# Fitting a helical minibinder to glutaredoxin 1

A protein surface that mixes oily side chains with charged ones poses a chemical problem. A binder has to shield the hydrocarbon from water while leaving each polar group either solvated or paired. Our target, glutaredoxin 1 from Faunimonas pinastri, offers such a site. Its strands present L61, V68 and I70, while a helical stretch mixes A75, L78, Y79, I86 and I90 with polar T82, Q83 and Q89. The target's D53, D74 and D87 add negative charge.

Target sequence: MANFRVYGFETCPFCKRALNMLLLDGATIDYVKLPTLEERTAWMDERGFVDGDRTFPKVYLVDKEQEVLIGGSDALELYLHTQRAIDEQIAA

The starting binder has 87 residues: NKEEEAEKLLKEIEKQLKKLEDYLKKGKVDSSVQIVIIKFINAIARLKKVAKDNPELQKKAKKLMKKGEKLIIKLKKLLKEEKKKKD

In silico complex, binder last:
Amino acid sequence: MANFRVYGFETCPFCKRALNMLLLDGATIDYVKLPTLEERTAWMDERGFVDGDRTFPKVYLVDKEQEVLIGGSDALELYLHTQRAIDEQIAA
Amino acid sequence: NKEEEAEKLLKEIEKQLKKLEDYLKKGKVDSSVQIVIIKFINAIARLKKVAKDNPELQKKAKKLMKKGEKLIIKLKKLLKEEKKKKD
Repeated sequence: MANFRVYGFETCPFCKRALNMLLLDGATIDYVKLPTLEERTAWMDERGFVDGDRTFPKVYLVDKEQEVLIGGSDALELYLHTQRAIDEQIAA
Repeated sequence: NKEEEAEKLLKEIEKQLKKLEDYLKKGKVDSSVQIVIIKFINAIARLKKVAKDNPELQKKAKKLMKKGEKLIIKLKKLLKEEKKKKD
């Protein structure tokens, strides 16, 4: 069972997309909301995101207490599709 | 600069591909292999975004993704065999 953490906010369409993909995948989701622009800006600065990478969502794979960045909703989609396709080939 | 970003991403992808190849040469894996796989997939996804209007880069991203998929399949089979051995 894979554990994911999603940083985002309630009105973010790509955040909703990421959450829906994880729900359909049966994943355990830790949704961390950053509701204000000030909180989102501070979070991005703290994590060192710059330029075109200052977007939400930020989706992480969580292993124990470590976070590994997958990316946004497009990166998550590619990750989930890739893992599923590989698992099917191995199970054959 | 999109061209500079693409160069950085190509280097990152090759770095992760070499790490995957090294695991296969050793014939054993550890928990770090999943991190390498994630970094590879992330770099591919970002390259595809940067390459949206560049068909040559899109073709290269597809090639690198296929190369990585073949390596990851072999590595996941090693992980399955290691888990079965401990059961």

All structures and outcomes here are computed predictions, and none comes from a laboratory measurement.

In the starting model, binder helix 2 lies across the target's strands and helical surface, and binder helix 3 meets the stretch from target T82 to I90. Each mutant is compared with the parent sequence, meaning the best design so far. Swaps are always in the binder, and target residues are labelled as such.

## Helix 2 and the middle of the site

Against the parent sequence, I41Q+K77Y likely loses on predicted binding. In the parent, I41 rests against target L78, Y79 and T82, whereas K77 only grazes target I90. The mutant cannot be placed reliably on the target, so its contacts are unknown. Putting a polar amide into a largely oily patch is a plausible cost, although the two swaps cannot be separated.

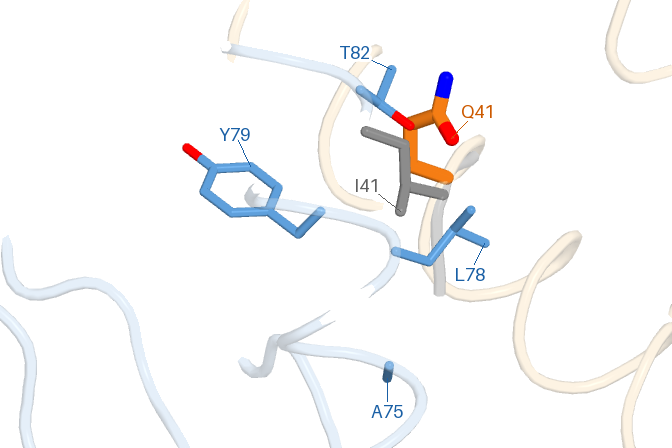
I41Q laid onto the parent's pose, with the old side chain in gray, the new one in orange, and target A75, L78, Y79 and T82 in blue. Throughout, dashed lines are the polar contacts of just the one model drawn; the description keeps to bonds found in a majority of the models.

In the I38V+E69K mutant, modelled binding is about as strong as in the parent sequence. Valine is one carbon smaller than isoleucine, yet still reaches target L61, V68, I70 and Y79. K69 settles against target T82, which the glutamate only brushed, while binder I44 loses its contact with target L78. These small changes may offset one another, and neither swap is kept.

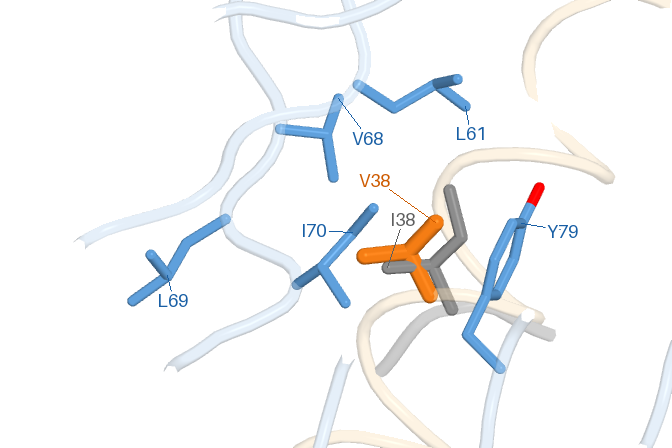
I38V beside target L61, V68, L69, I70 and Y79.

With I41V in place, predicted binding is weaker than for the parent sequence. This lone swap preserves hydrophobic character and branching, yet leaves the binder without a dependable pose. The inference is that position 41 needs the full reach of isoleucine to fill the space among target L78, Y79 and T82.

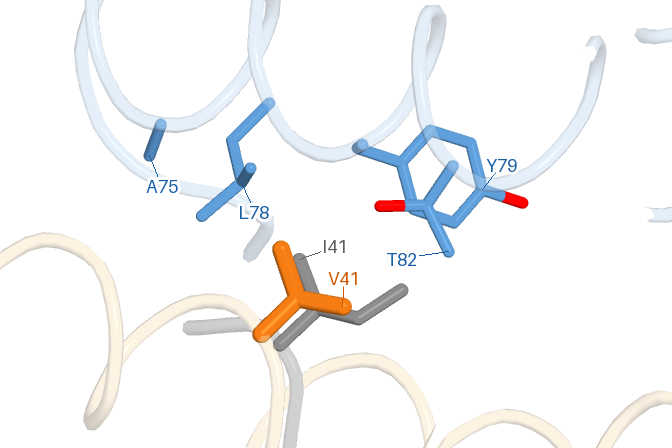
I41V with target A75, L78, Y79 and T82.

The computed affinity of I41V+R46F trails that of the parent sequence. Besides shortening residue 41, this mutant removes the arginine that forms a salt bridge with target D53. Its placement is again uncertain. Since I41V loses by itself, we learn only that phenylalanine at 46 fails to rescue it.

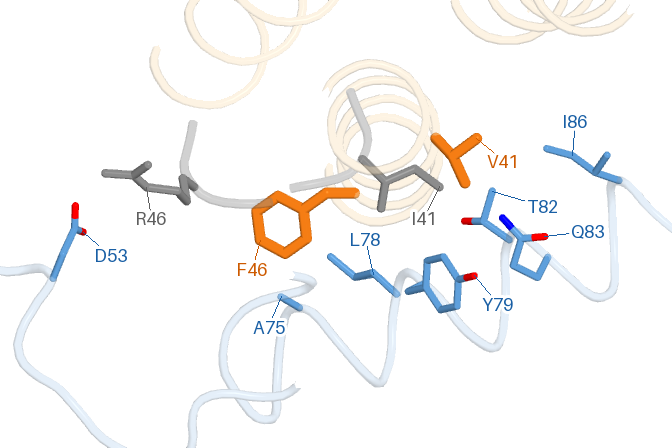
I41V+R46F with target D53, A75, L78, Y79, T82, Q83 and I86.

For the binder carrying A45V+K77F, predicted association is disfavored relative to the parent sequence. The methyl group of A45 sits against target A75, and K77 lies at the fringe near target I90; the mutant yields no trustworthy arrangement to compare. Valine branches close to the backbone and suits helices less well than alanine, so it may fit awkwardly here. The new aromatic ring at 77 could also be responsible.

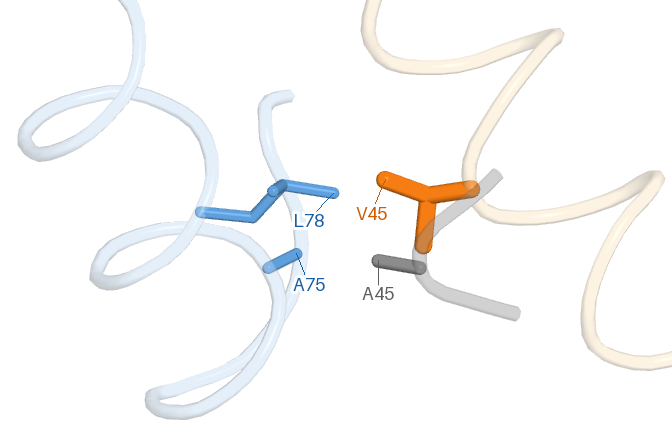
A45V next to target A75 and L78.

Against the parent sequence, I38F+K76R is expected to lose on binding. I38 nestles among target L61, V68, I70 and Y79, and the chain of K76 lies along target I86 and I90. No reliable complex emerges for the mutant. A rigid phenyl ring may be too bulky for a space that accepts isoleucine or valine, though the arginine's share is unknown.

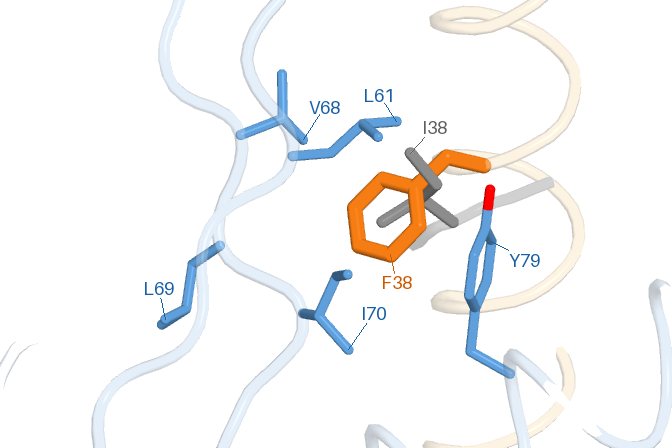
I38F among target L61, V68, L69, I70 and Y79.

In the Q34E+A45E mutant, the predicted hold on the target is about as strong as the parent's. E34 preserves the hydrogen bond to target Y79. E45 touches target A75 and now D74 as well, bringing negative charges close together, and binder I44 slips off target L78. Position 45 can evidently accommodate a longer side chain, perhaps because glutamate is flexible and unbranched near the backbone. The starting design remains the parent.

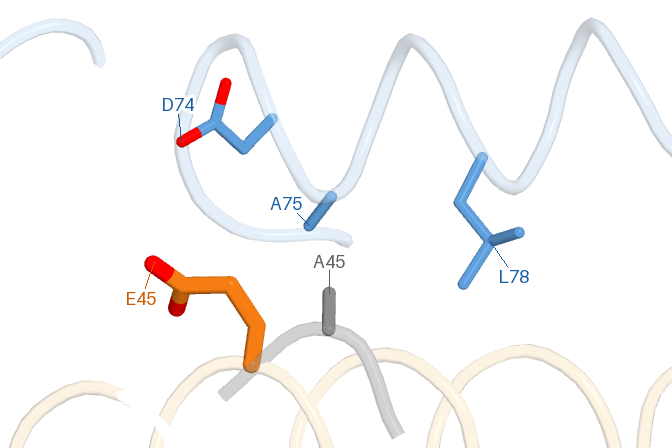
A45E near target D74, A75 and L78.

## Helix 3 and its neighbors on helix 2

With S31A+I72M in place, computed binding is stronger than for the parent sequence. Loop residue 31 makes no lasting target contact as either serine or alanine. At 72, isoleucine meets target I86, while the longer, more flexible methionine spans target T82 and I86. Binder K76 also gains a salt bridge with target D87. Broader packing is a reasonable explanation, but an indirect effect of the loop swap remains possible. Both swaps enter the parent sequence.

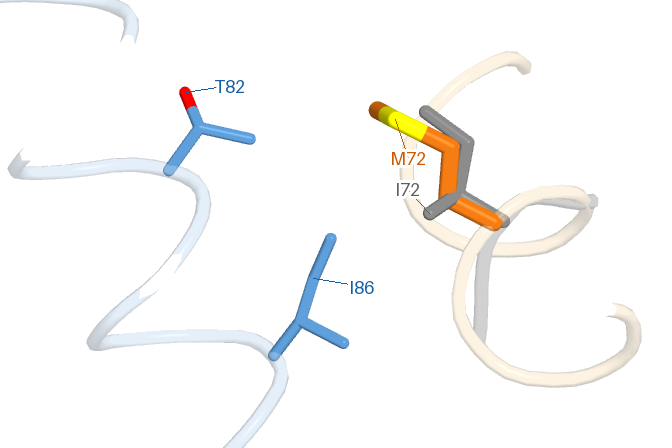
I72M with target T82 and I86.

The predicted affinity of I35L+I73M falls far below that of this new parent. L35 still contacts target V68, and M73 still contacts target I86 and Q89, so the contacts do not explain the loss. Swaps that look conservative can be costly even when each residue keeps its partners.

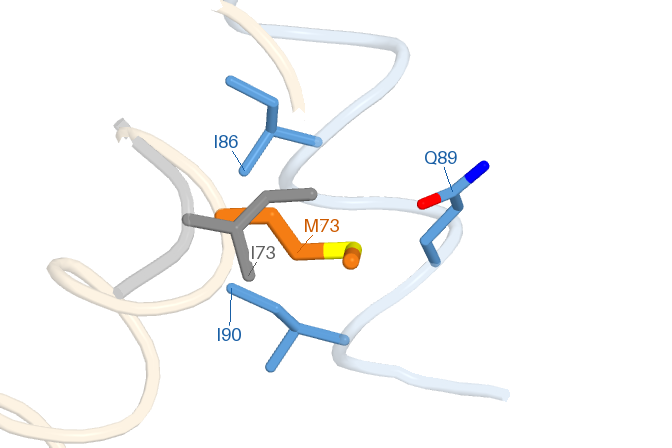
I73M alongside target I86, Q89 and I90.

For the binder carrying I35A, modelled association is less favorable than for the parent sequence. Isoleucine sits firmly on target V68, which alanine scarcely reaches, and neighboring binder Q34 loses its hydrogen bond to target Y79. This isolated swap suggests that I35 both covers the strand surface and steadies this end of helix 2.

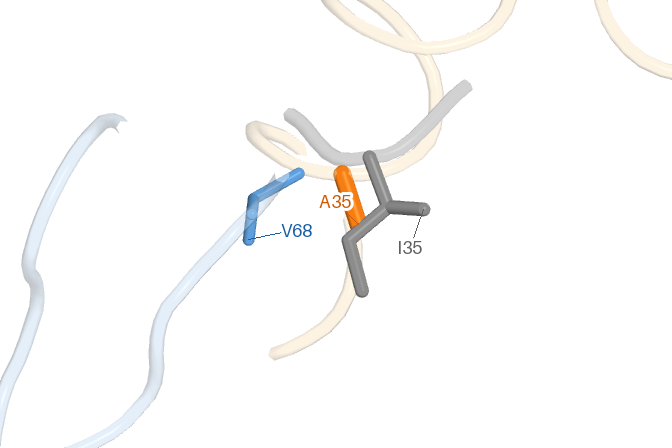
I35A opposite target V68.

Against the parent sequence, M65Q+K76E is predicted to lose heavily on binding. In the parent, M65 leans on target T82. K76 lies across target I86 and I90, donates a hydrogen bond to target Q83 and pairs with target D87. The mutant has no dependable pose. Reversing the charge near that aspartate could turn attraction into repulsion, and making residue 65 more polar may add to the damage.

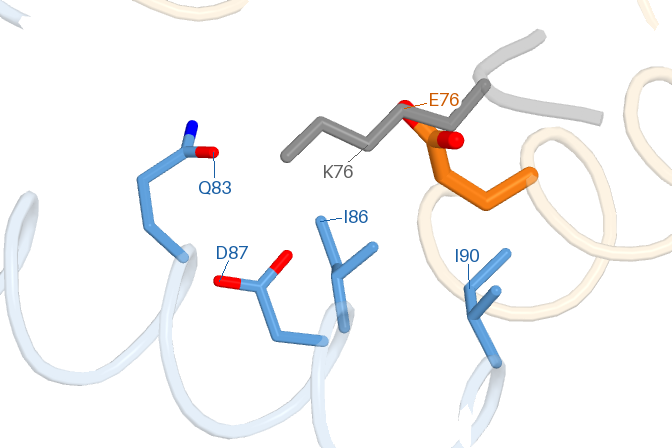
K76E with target Q83, I86, D87 and I90.

In the I41Y+K49R mutant, computed binding is far weaker than in the parent sequence. The parent's I41 fits against target L78, Y79 and T82, and its K49 touches target D74 and forms a salt bridge with it. How the mutant would sit is unresolved. Arginine retains the positive charge, so suspicion falls on the bulky tyrosine, at a position already sensitive to shape, but this pair does not isolate it.

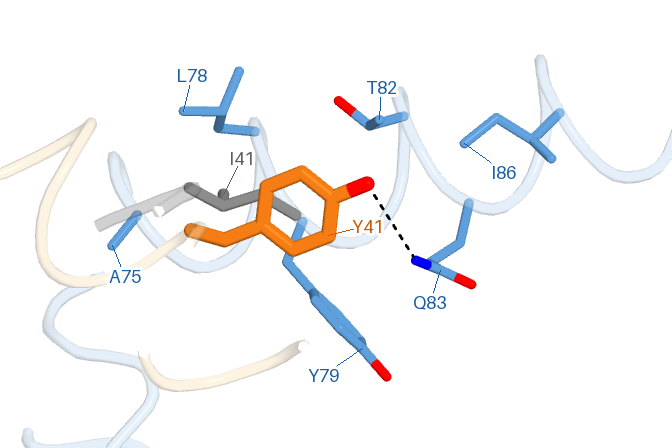
I41Y amid target A75, L78, Y79, T82, Q83 and I86.

## Along the target helix from T82 to I90

With E69L in place, binding is predicted to be stronger than for the parent sequence. The glutamate only skims target T82, whereas leucine packs against target I86, joining binder M72, I73 and K76 around that side chain. The gain belongs to this swap alone and probably comes from burying more hydrocarbon. Lysine at 69, seen earlier in a tied pair, reached target T82 instead. E69L is carried forward.

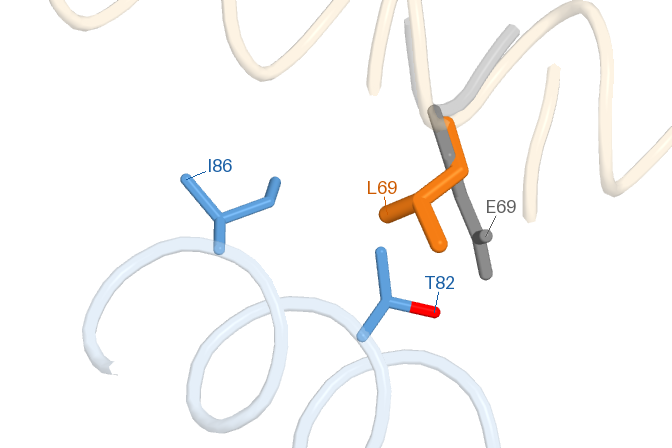
E69L beside target T82 and I86.

The expected affinity of M65L+I73T trails that of the updated parent. Where methionine rested on target T82, L65 makes only glancing contact with target L78 and T82. T73 forms a hydrogen bond to target Q89 but gives up isoleucine's packing against target I86 and Q89. A hydrogen bond must compete with water, so it may be poor compensation for looser packing at both positions.

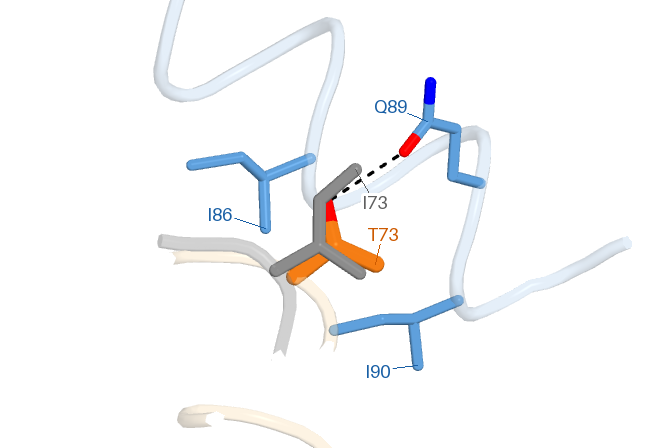
I73T with target I86, Q89 and I90.

## The rim of the interface and helix 1

For the binder carrying K11P+I37V, predicted association is favored over the parent sequence. Residue 11, in helix 1, has no persistent target contact before or after, and residue 37 just brushes target Q83 in both forms. The contacts leave this gain unexplained. Proline usually disrupts helices, so the result makes a poor general rule. Both swaps join the parent sequence.

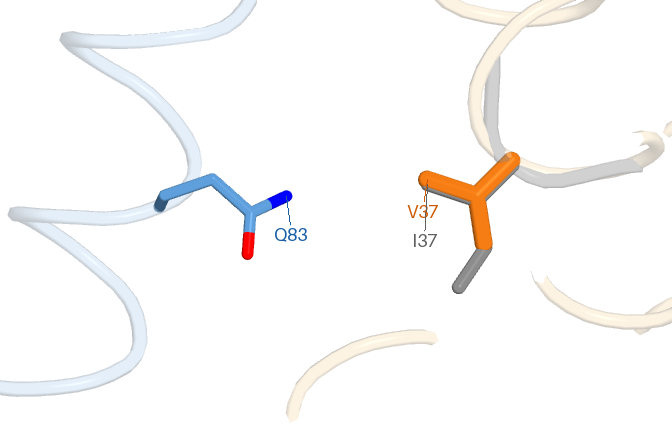
I37V near target Q83.

Against the parent sequence, I73V+K80R likely ties on modelled binding. Valine maintains the contacts with target I86 and Q89, and arginine rests on target I90 as lysine did. The salt bridge from binder K76 to target D87, absent from the current parent's model, reappears without a net benefit. Valine resembles threonine in shape, so the comparison with I73T hints that nonpolar character matters here, although both came with a second swap. The parent is unchanged.

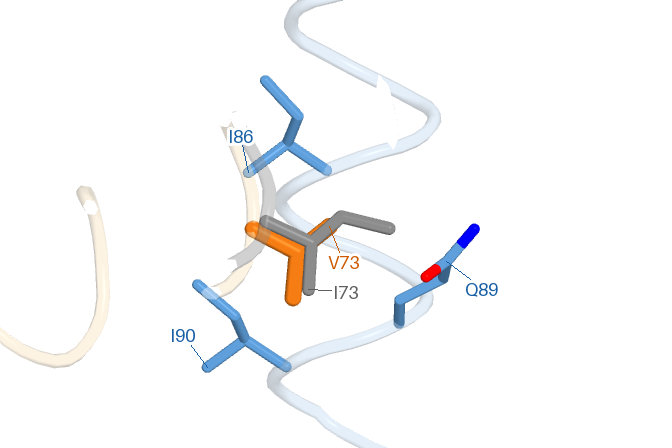
I73V facing target I86, Q89 and I90.

In the K19Q+K80R mutant, predicted binding is about as strong as in the parent sequence. Neither lysine nor glutamine at 19 engages the target steadily, and R80 again takes over the contact with target I90. Either long, basic side chain seems to serve at 80. Neither swap is adopted.

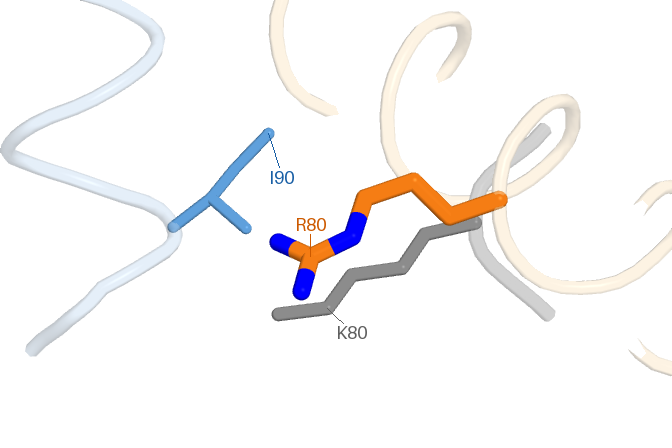
K80R next to target I90.

## The whole interface

The best design carries K11P+S31A+I37V+E69L+M72 in place of the starting residues, and is predicted to bind far better than the starting design, with a confidently modelled interface.

Its sequence is: NKEEEAEKLLPEIEKQLKKLEDYLKKGKVDASVQIVVIKFINAIARLKKVAKDNPELQKKAKKLMKKGLKLMIKLKKLLKEEKKKKD

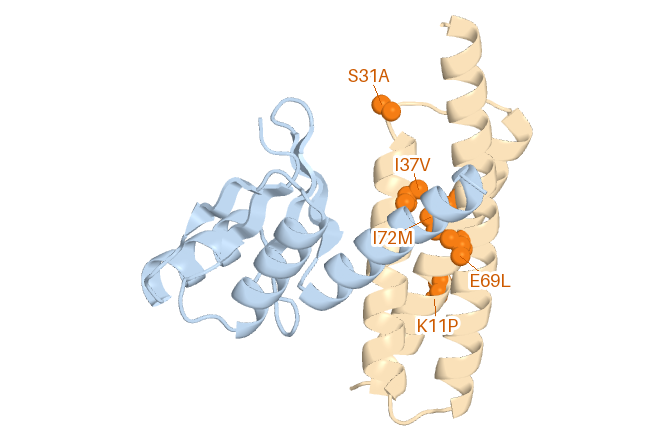
The final complex, with the target in pale blue, the binder in pale orange, and side chains that differ from the start as orange spheres.

The predictions favor closely fitted aliphatic side chains on binder helix 2. I35 covers target V68, I38 sits between the strands and target Y79, and I41 fits against target L78, Y79 and T82. Single swaps support keeping isoleucine at 35 and 41, while 38 appears to tolerate valine. Nearby, I44 meets target L78 and A45 meets target A75. N42 hydrogen bonds to the backbone of target I70 and R46 pairs with target D53, though neither polar contact is tested alone.

On helix 3, the predictions favor surrounding target I86 with hydrocarbon: leucine at 69, methionine at 72, and isoleucine or valine at 73, with M65 on target T82. Lysine suits 76, probably because its chain can cover target I86 and I90 while its charge stays near target D87. At 80, lysine and arginine fare alike.

The clearest things to avoid are shortening I41 and cutting I35 back to alanine. Paired swaps also caution against aromatic rings at 38 or 41, polar replacements at 41, 65 or 73, negative charge at 76, and the combination I35L+I73M. As modelled, this target favors nonpolar side chains of well-matched size and shape, bordered by positive charges near its aspartates.